# Side-chain edits in a minibinder against ribosomal protein L27

The site on ribosomal protein L27 from Hexamitinae poses a problem of mixed chemistry. Aliphatic and aromatic side chains lie among basic residues and exposed backbone groups, much of this on loops. A binder has to cover the nonpolar surface without leaving the neighbouring polar groups short of partners.

Target sequence: MSIFKSNTVCLILQGRHAGKKCVVVEAHDNLVTVVGIASFPRVIRTNMNQKQAERRSKLATFIKVYHAIHLMPTRYSHKQAFSAAVNSKSLKEANLKKAALATVQTKLQEEYIQGSDSWLFKKLPF

Starting design, an 89-residue helical minibinder: MSPRERRARLRRRIRRYFAKIKKLIKEIEKLRKIEEEEDEGYNEESEEKRKKRKKKMEKLLEKLEKLKQKFKGEFMDEYEEIEEELESQ

Folding the sequences together gives this model.
Amino acid sequence: MSIFKSNTVCLILQGRHAGKKCVVVEAHDNLVTVVGIASFPRVIRTNMNQKQAERRSKLATFIKVYHAIHLMPTRYSHKQAFSAAVNSKSLKEANLKKAALATVQTKLQEEYIQGSDSWLFKKLPF
Amino acid sequence: MSPRERRARLRRRIRRYFAKIKKLIKEIEKLRKIEEEEDEGYNEESEEKRKKRKKKMEKLLEKLEKLKQKFKGEFMDEYEEIEEELESQ
């Protein structure tokens, strides 16, 4: 029985993004497609040029498929759904994946800037 | 005990819990790697050994699922309770 319902917020336990948070888009058997936050916007310092400041002002996101054992589901859900932009078709073709990633980044960045209280954006207590 | 102290104690308990989960995942990954090598034809094992490994894998996955459910329920319930108290102060 899958415990990875759509929109569930999970912690990533292994791999490149271990310790980071993600949201379940879909799950099939042991494979879970997620949308995650790789990094949050960082403090801009006066000694940075415009390009450095722009890169640091953006929320970095990713789309990845994980084996279920590498994810820790939480009780929290994220209201924004990504199933329209992220699905098996989107992940198979490079152009569609690039478009899906851009959509995810834009939507998550918008929520973050607006001050969303979603647990996805909160600092981990552990 | 204050909500801040309860939060700190919960954080320590959760860290120990994650250590257990990471250890369990390492065991599961070892078994999955052997299974992948067998499917690719690199290793052949007797049917008896294959059944024992499959049974062990099932037990480890069941244990992992129980640990994950405890985190999702018990620990997150306590976390939410503490955060509510801190917000009301």

All structures here are predicted, and the effect of each edit is inferred from computed scores, not measured. Each mutant is made from the baseline, the best design so far, and compared with it. Edits always refer to the binder.

(1) I25V scores above the starting design and becomes the baseline. On the binder's first helix, Ile25 rests against target Leu13 and Ile69, whereas valine, one carbon shorter, meets target Leu13 and Gln14. The pose shifts, bringing binder Arg15 onto target Phe126 and binder Ile21 onto target Leu13. The benefit may come from this reseating more than from valine's own contacts.

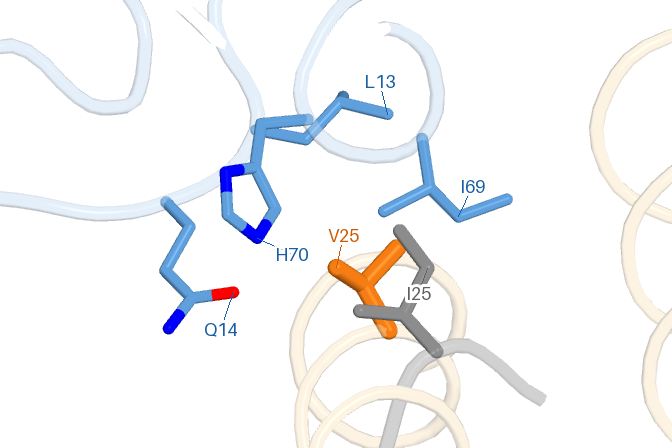
I25V near target Leu13, Gln14, Ile69 and His70, with the old side chain in gray, the new one in orange and target residues in blue. Here and below, any dashes link polar atoms that lie close in one sampled model; the text follows the consensus of the predictions, so the two can differ.

(2) F18Y/E29S/M76D falls far below the baseline. No reliable pose is predicted, so only the old contacts can be read. Binder Phe18 lies on target Leu13, Gly19 and Phe126, binder Glu29 hydrogen-bonds to target His70, and binder Met76 lies along target Thr74 and Tyr76. Making two packing residues more polar while shortening a hydrogen-bond partner could hurt in several ways.

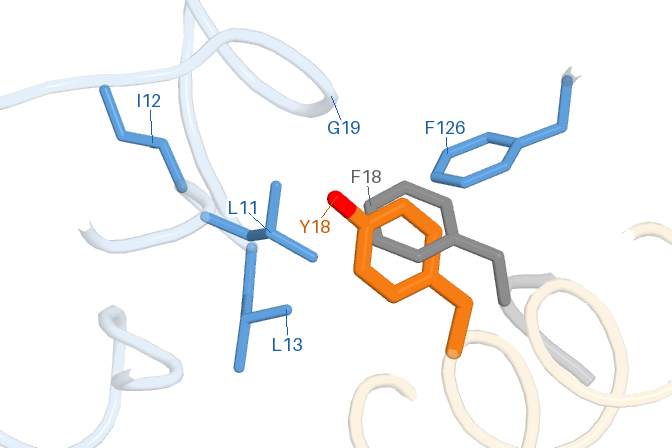
F18Y beside target Leu11, Leu13, Gly19 and Phe126.

(3) R15H/K22F/E80F also scores far below the baseline. Binder His15 keeps the contact with target Phe126 and bonds to the target's Pro125 backbone, while binder Phe22 settles on target Leu13. On the second helix, Phe80 touches target Trp119 and Lys122 but cannot make glutamate's hydrogen bonds to target Tyr76 and Trp119. That loss is a plausible cause, though not an isolated one.

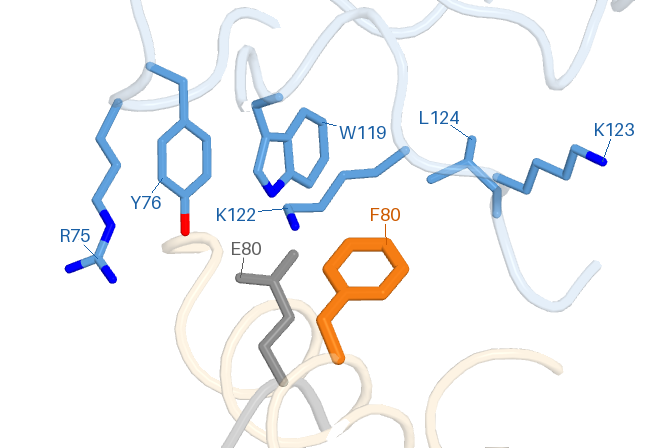
E80F among target Arg75, Tyr76, Trp119 and Lys122.

(4) R11A/E36A/Y42G scores above the baseline and is carried forward. Binder Arg11 touches target Pro125, while the much smaller alanine meets both Pro125 and Phe126. The pose shifts again, placing binder Phe18 on target Leu11 and Met72, binder Arg7 on target Pro125, and binder Val25 away from target Leu13. Binder positions 36 and 42 make no lasting contact before or after. A closer fit at the target's C-terminus is a reasonable inference, but the gain belongs to the three edits together.

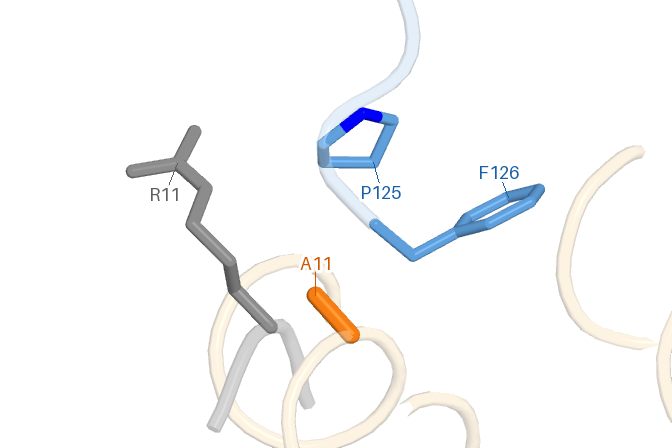
R11A next to target Pro125 and Phe126.

(5) With K26R/F71M/L86K, the score drops far below the baseline. Binder Phe71, on the second helix, bridges target Leu11, Met72 and Phe126, but methionine reaches only Met72. Binder Lys26 merely grazes target Gln14, and neither Arg26 nor either residue at binder position 86 holds a contact. The lost ring is the likeliest cause.

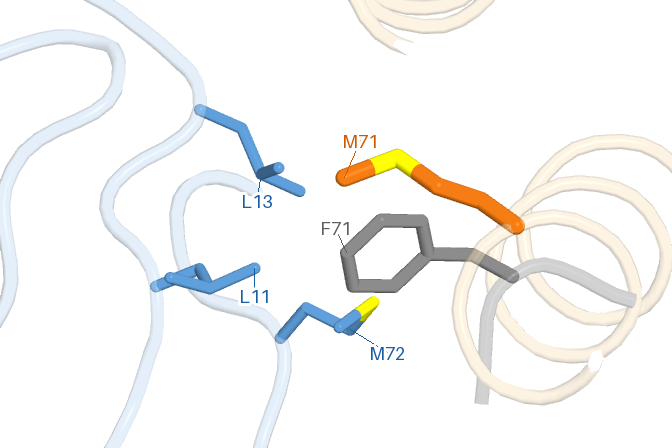
F71M near target Leu11, Leu13 and Met72, with the old binder laid onto the new pose.

(6) L10T/I14M/K22Q scores below the baseline. Binder Met14 adds target Pro125 to isoleucine's contact with target Phe126, and binder Gln22 hydrogen-bonds to target Leu13 and Gln14. Binder position 10 stays off the interface. However, binder Arg7 leaves target Pro125 and binder Ala11 leaves target Phe126, so the new contacts may not repay the disturbance.

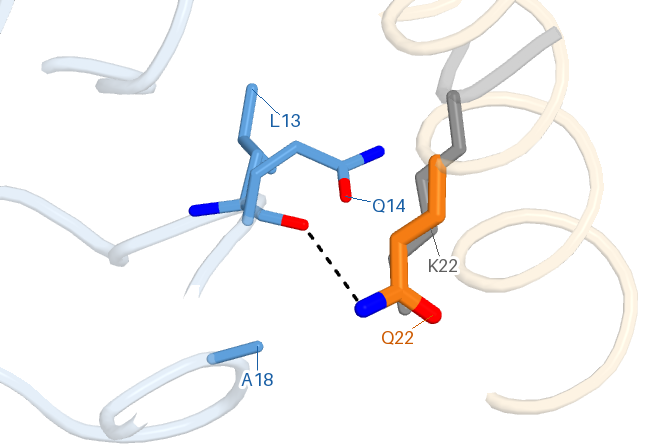
K22Q beside target Leu13, Gln14 and Ala18.

(7) F18M/K68W/E80W lands far below the baseline. Binder Met18 keeps phenylalanine's partners. Binder Trp68 spreads over the target's N-terminal residues, but of lysine's hydrogen bonds to the backbone of target Ala68 and Leu71, it keeps only the second. Binder Trp80 forfeits a salt bridge to target Arg75 and a hydrogen bond to target Tyr76. Added bulk appears a poor substitute for these polar pairings.

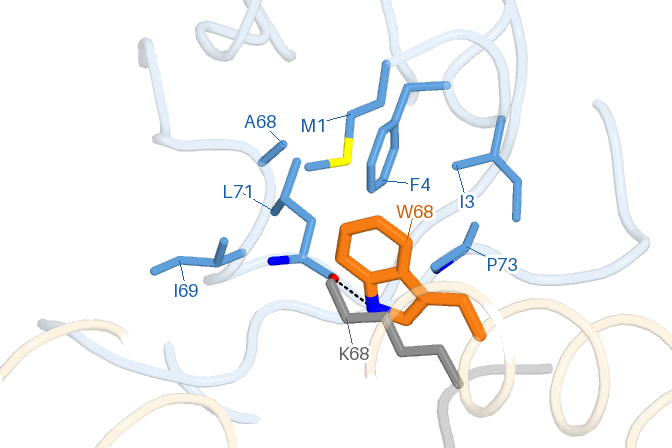
K68W among target Met1, Ile3, Phe4, Ala68, Ile69, Leu71 and Pro73.

(8) The score for E65L/K72E/Y79V is far below the baseline. Binder Glu72 gains a salt bridge to target Arg75, but binder Leu65 loses glutamate's hydrogen bonds to target Ser2. Binder Val79 retains only target Pro125, where tyrosine also covers target Trp119 and Phe126 and hydrogen-bonds to Trp119. These losses probably outweigh the new charge pair.

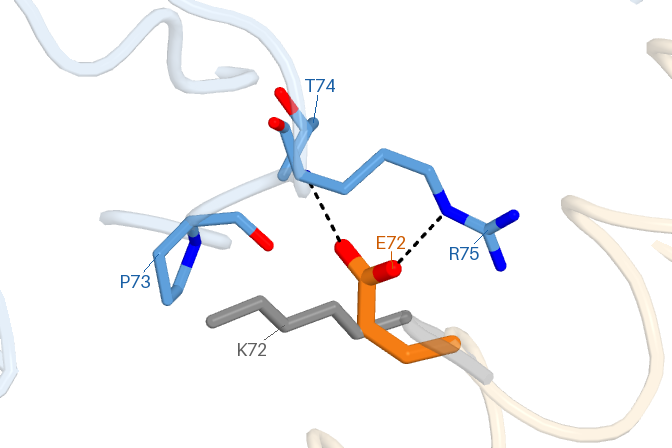
K72E next to target Pro73, Thr74 and Arg75.

(9) F71M alone scores far below the baseline. Methionine again keeps target Met72 but misses target Leu11 and Phe126, and binder Phe18 slides from target Leu11 and Met72 toward target Leu13 and Gly19. This edit is sufficient to account for a drop like that of mutant 5. The broad, rigid ring seems to organise the surrounding packing in a way that a flexible chain does not.

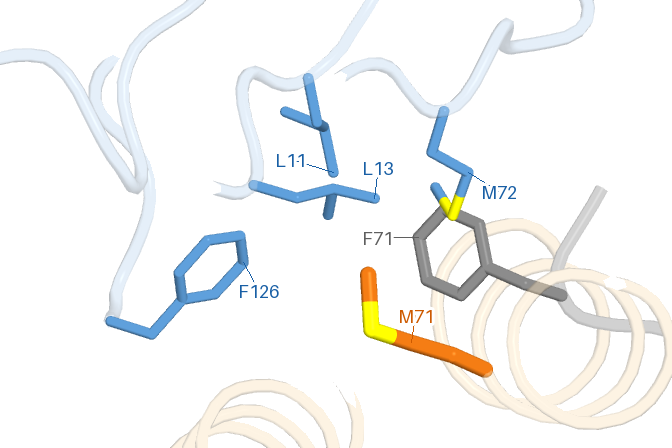
F71M with target Leu11, Leu13, Met72 and Phe126.

(10) Y79E takes the score far below the baseline. Glutamate only brushes target Tyr76 and Trp119, giving up tyrosine's hydrogen bond and its packing on target Trp119, Pro125 and Phe126. Backbone hydrogen bonds from binder Lys72 and Gly73 to target Arg75 also disappear. Taken with the valine in mutant 8, this suggests that the position needs a large ring to span the patch.

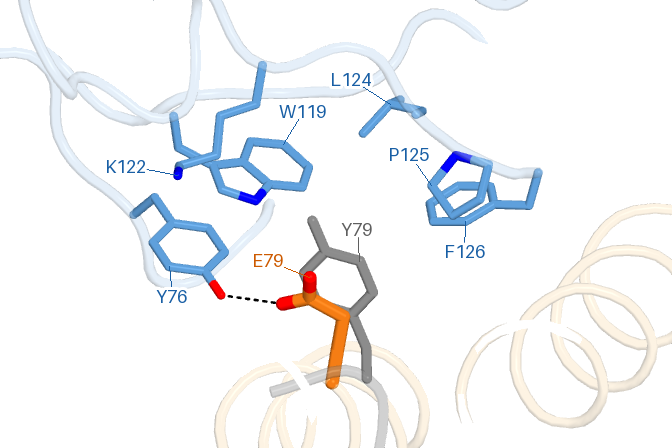
Y79E near target Tyr76, Trp119, Pro125 and Phe126.

(11) I14M on its own scores below the baseline. Both side chains contact target Phe126, so the direct contact does not explain the result. As in mutant 6, binder Arg7 loses target Pro125 and binder Ala11 loses target Phe126. The longer, unbranched chain may unsettle this end of the first helix.

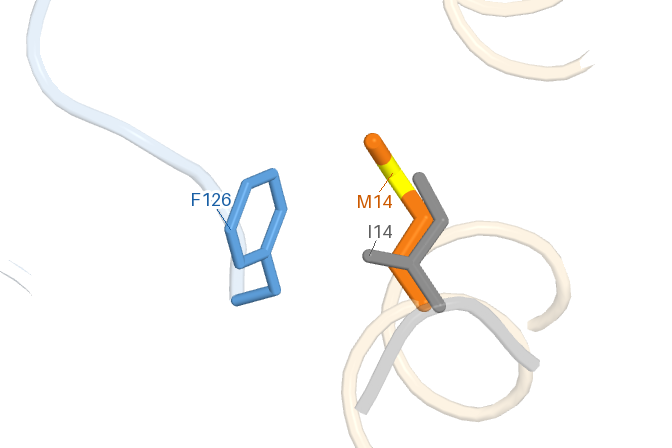
I14M beside target Phe126.

(12) A11L/R32E/E65R comes in far below the baseline. Binder Leu11 keeps alanine's partners, yet binder Arg7 and Arg15 lose their contacts with the target's C-terminus, perhaps through crowding. Binder Glu32 largely lets go of target His67, and binder Arg65 loses the hydrogen bonds to target Ser2. Any of these could contribute.

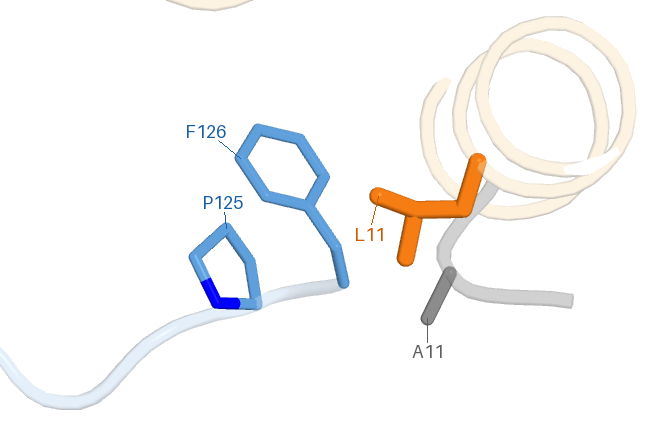
A11L against target Pro125 and Phe126.

(13) K22Q by itself scores level with the baseline, which is retained. Lysine skims target Leu13 and Gln14, and glutamine adds a hydrogen bond to the Leu13 backbone. A bond at the rim may gain little over bonding to water. This result and mutant 11 point to I14M as the main liability in mutant 6.

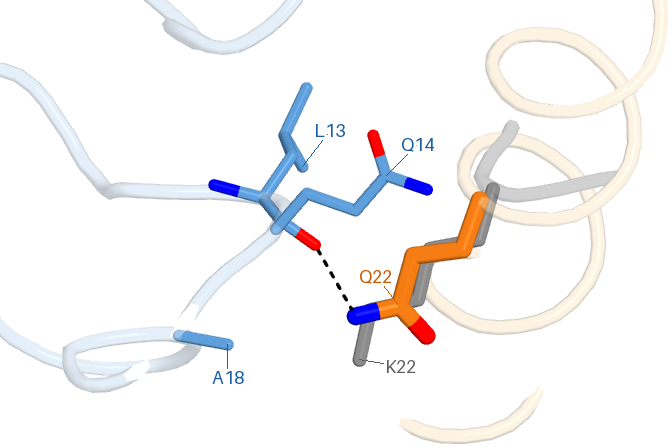
K22Q near target Leu13, Gln14 and Ala18.

(14) V25M/I28L/E29D leaves the score about the same and is not kept. Binder Met25 extends valine's contact with target Ile69 to target Leu13, Gln14 and His70. Binder Asp29 preserves the hydrogen bond to target His70 and adds one to target Gln14, while binder position 28 remains marginal. This edge seems to tolerate changes of size that conserve the chemistry.

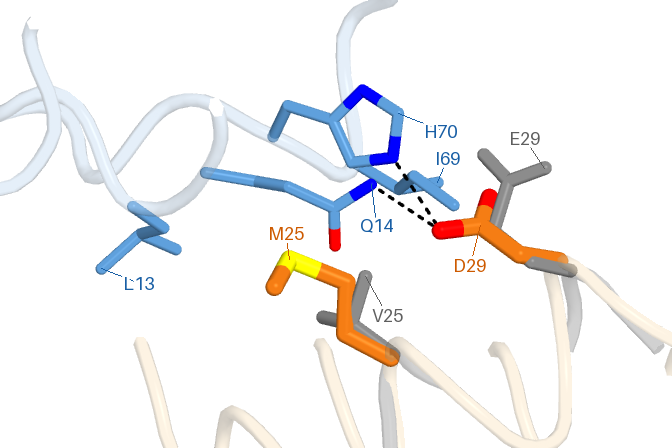
V25M and E29D among target Leu13, Gln14, Ile69 and His70.

(15) M76L scores on a par with the baseline and does not replace it. Methionine lies on target Arg75 and Phe126, whereas leucine lies along target Thr74, Arg75 and Tyr76. A backbone hydrogen bond to target Arg75 appears at binder position 76 as one from binder Gly73 is lost, apparently an even trade.

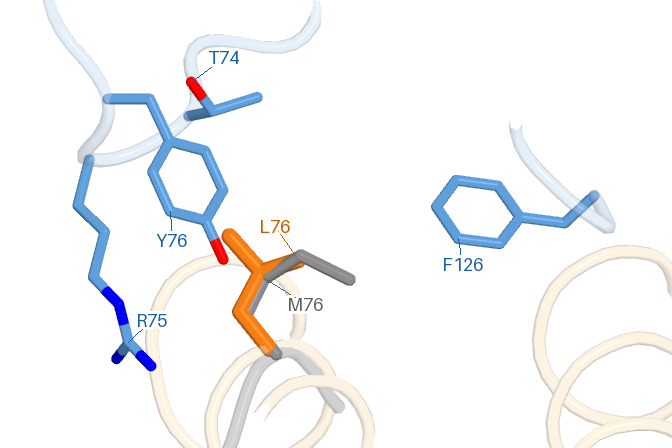
M76L with target Thr74, Arg75, Tyr76 and Phe126.

(16) F18I scores below the baseline. Isoleucine retains target Met72 but does not reach target Leu11 or Phe126, and binder Tyr79 loses its hydrogen bond to target Trp119. Nonpolar character alone seems insufficient here, since reach and shape also appear to matter.

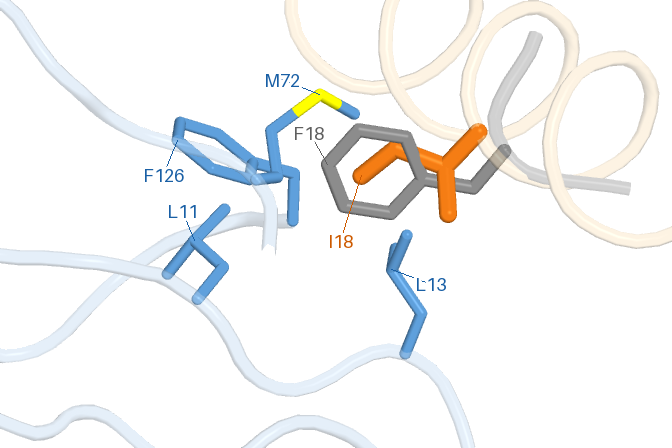
F18I near target Leu11, Leu13, Met72 and Phe126.

(17) I14M/E44S/D77Q finishes below the baseline. Binder Met14 touches target Pro125 and Phe126, and binder Arg7 and Ala11 once more lose contacts there. Binder Gln77 gives up aspartate's salt bridge to target Arg75, while binder position 44 makes no stable contact. Because I14M alone gives a similar decline, the value of that salt bridge remains unresolved.

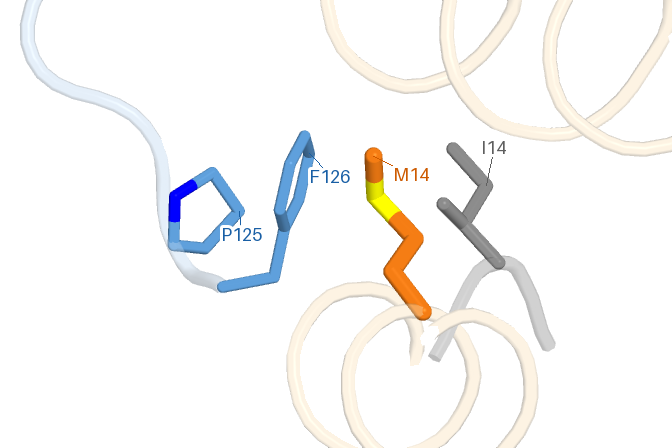
I14M next to target Pro125 and Phe126.

(18) R15M scores much like the baseline, which stays in place. Methionine keeps arginine's contact with target Phe126 but loses its hydrogen bond to the target's Pro125 backbone. That bond appears dispensable, with the nonpolar part of the side chain perhaps doing most of the work.

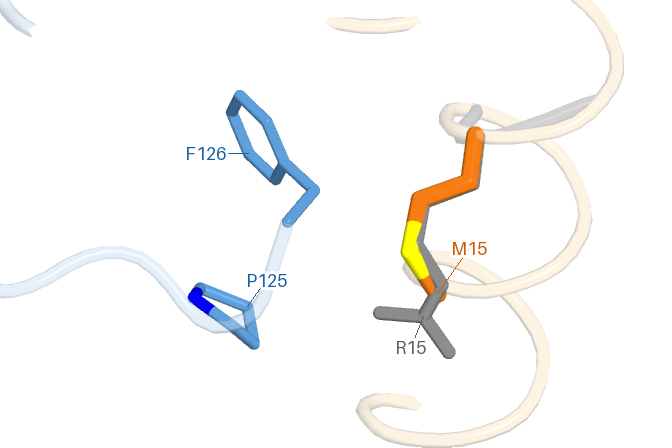
R15M beside target Pro125 and Phe126.

The best design is mutant 4, which carries R11A/I25V/E36A/Y42G. It scores far above the starting design, and its interface is predicted with confidence.

Final sequence: MSPRERRARLARRIRRYFAKIKKLVKEIEKLRKIEAEEDEGGNEESEEKRKKRKKKMEKLLEKLEKLKQKFKGEFMDEYEEIEEELESQ

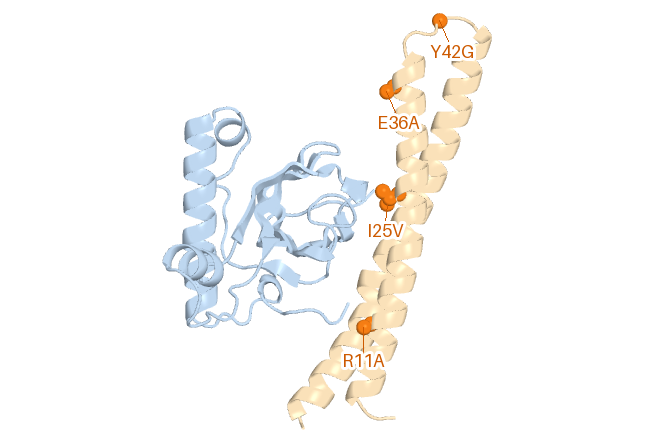
The final complex, with the target in pale blue, the binder in pale orange and the side chains that differ from the start as orange spheres.

The predictions favor an aromatic core. Binder Phe18 and Phe71 share target Leu11, Met72 and Phe126, while binder Tyr79 covers target Trp119, Pro125 and Phe126. Single edits that remove any of these rings lower the score, most sharply at 71 and 79. Beside the target's C-terminus, binder position 14 does better with isoleucine than methionine, and a small residue at 11 is favored on less direct evidence.

Around this core, the predictions favor keeping binder Glu80 for target Arg75 and Tyr76, binder Glu65 for target Ser2, and binder Lys68 for the target backbone, although each is changed only in combination. Binder positions 15, 22 and 76 accept the single edits tried, and valine is preferred to isoleucine at 25 in the starting design. The changes to avoid are those that shrink the aromatic core or trade paired polar groups for bulk, and extra contacts at the rim are no assurance of higher predicted affinity.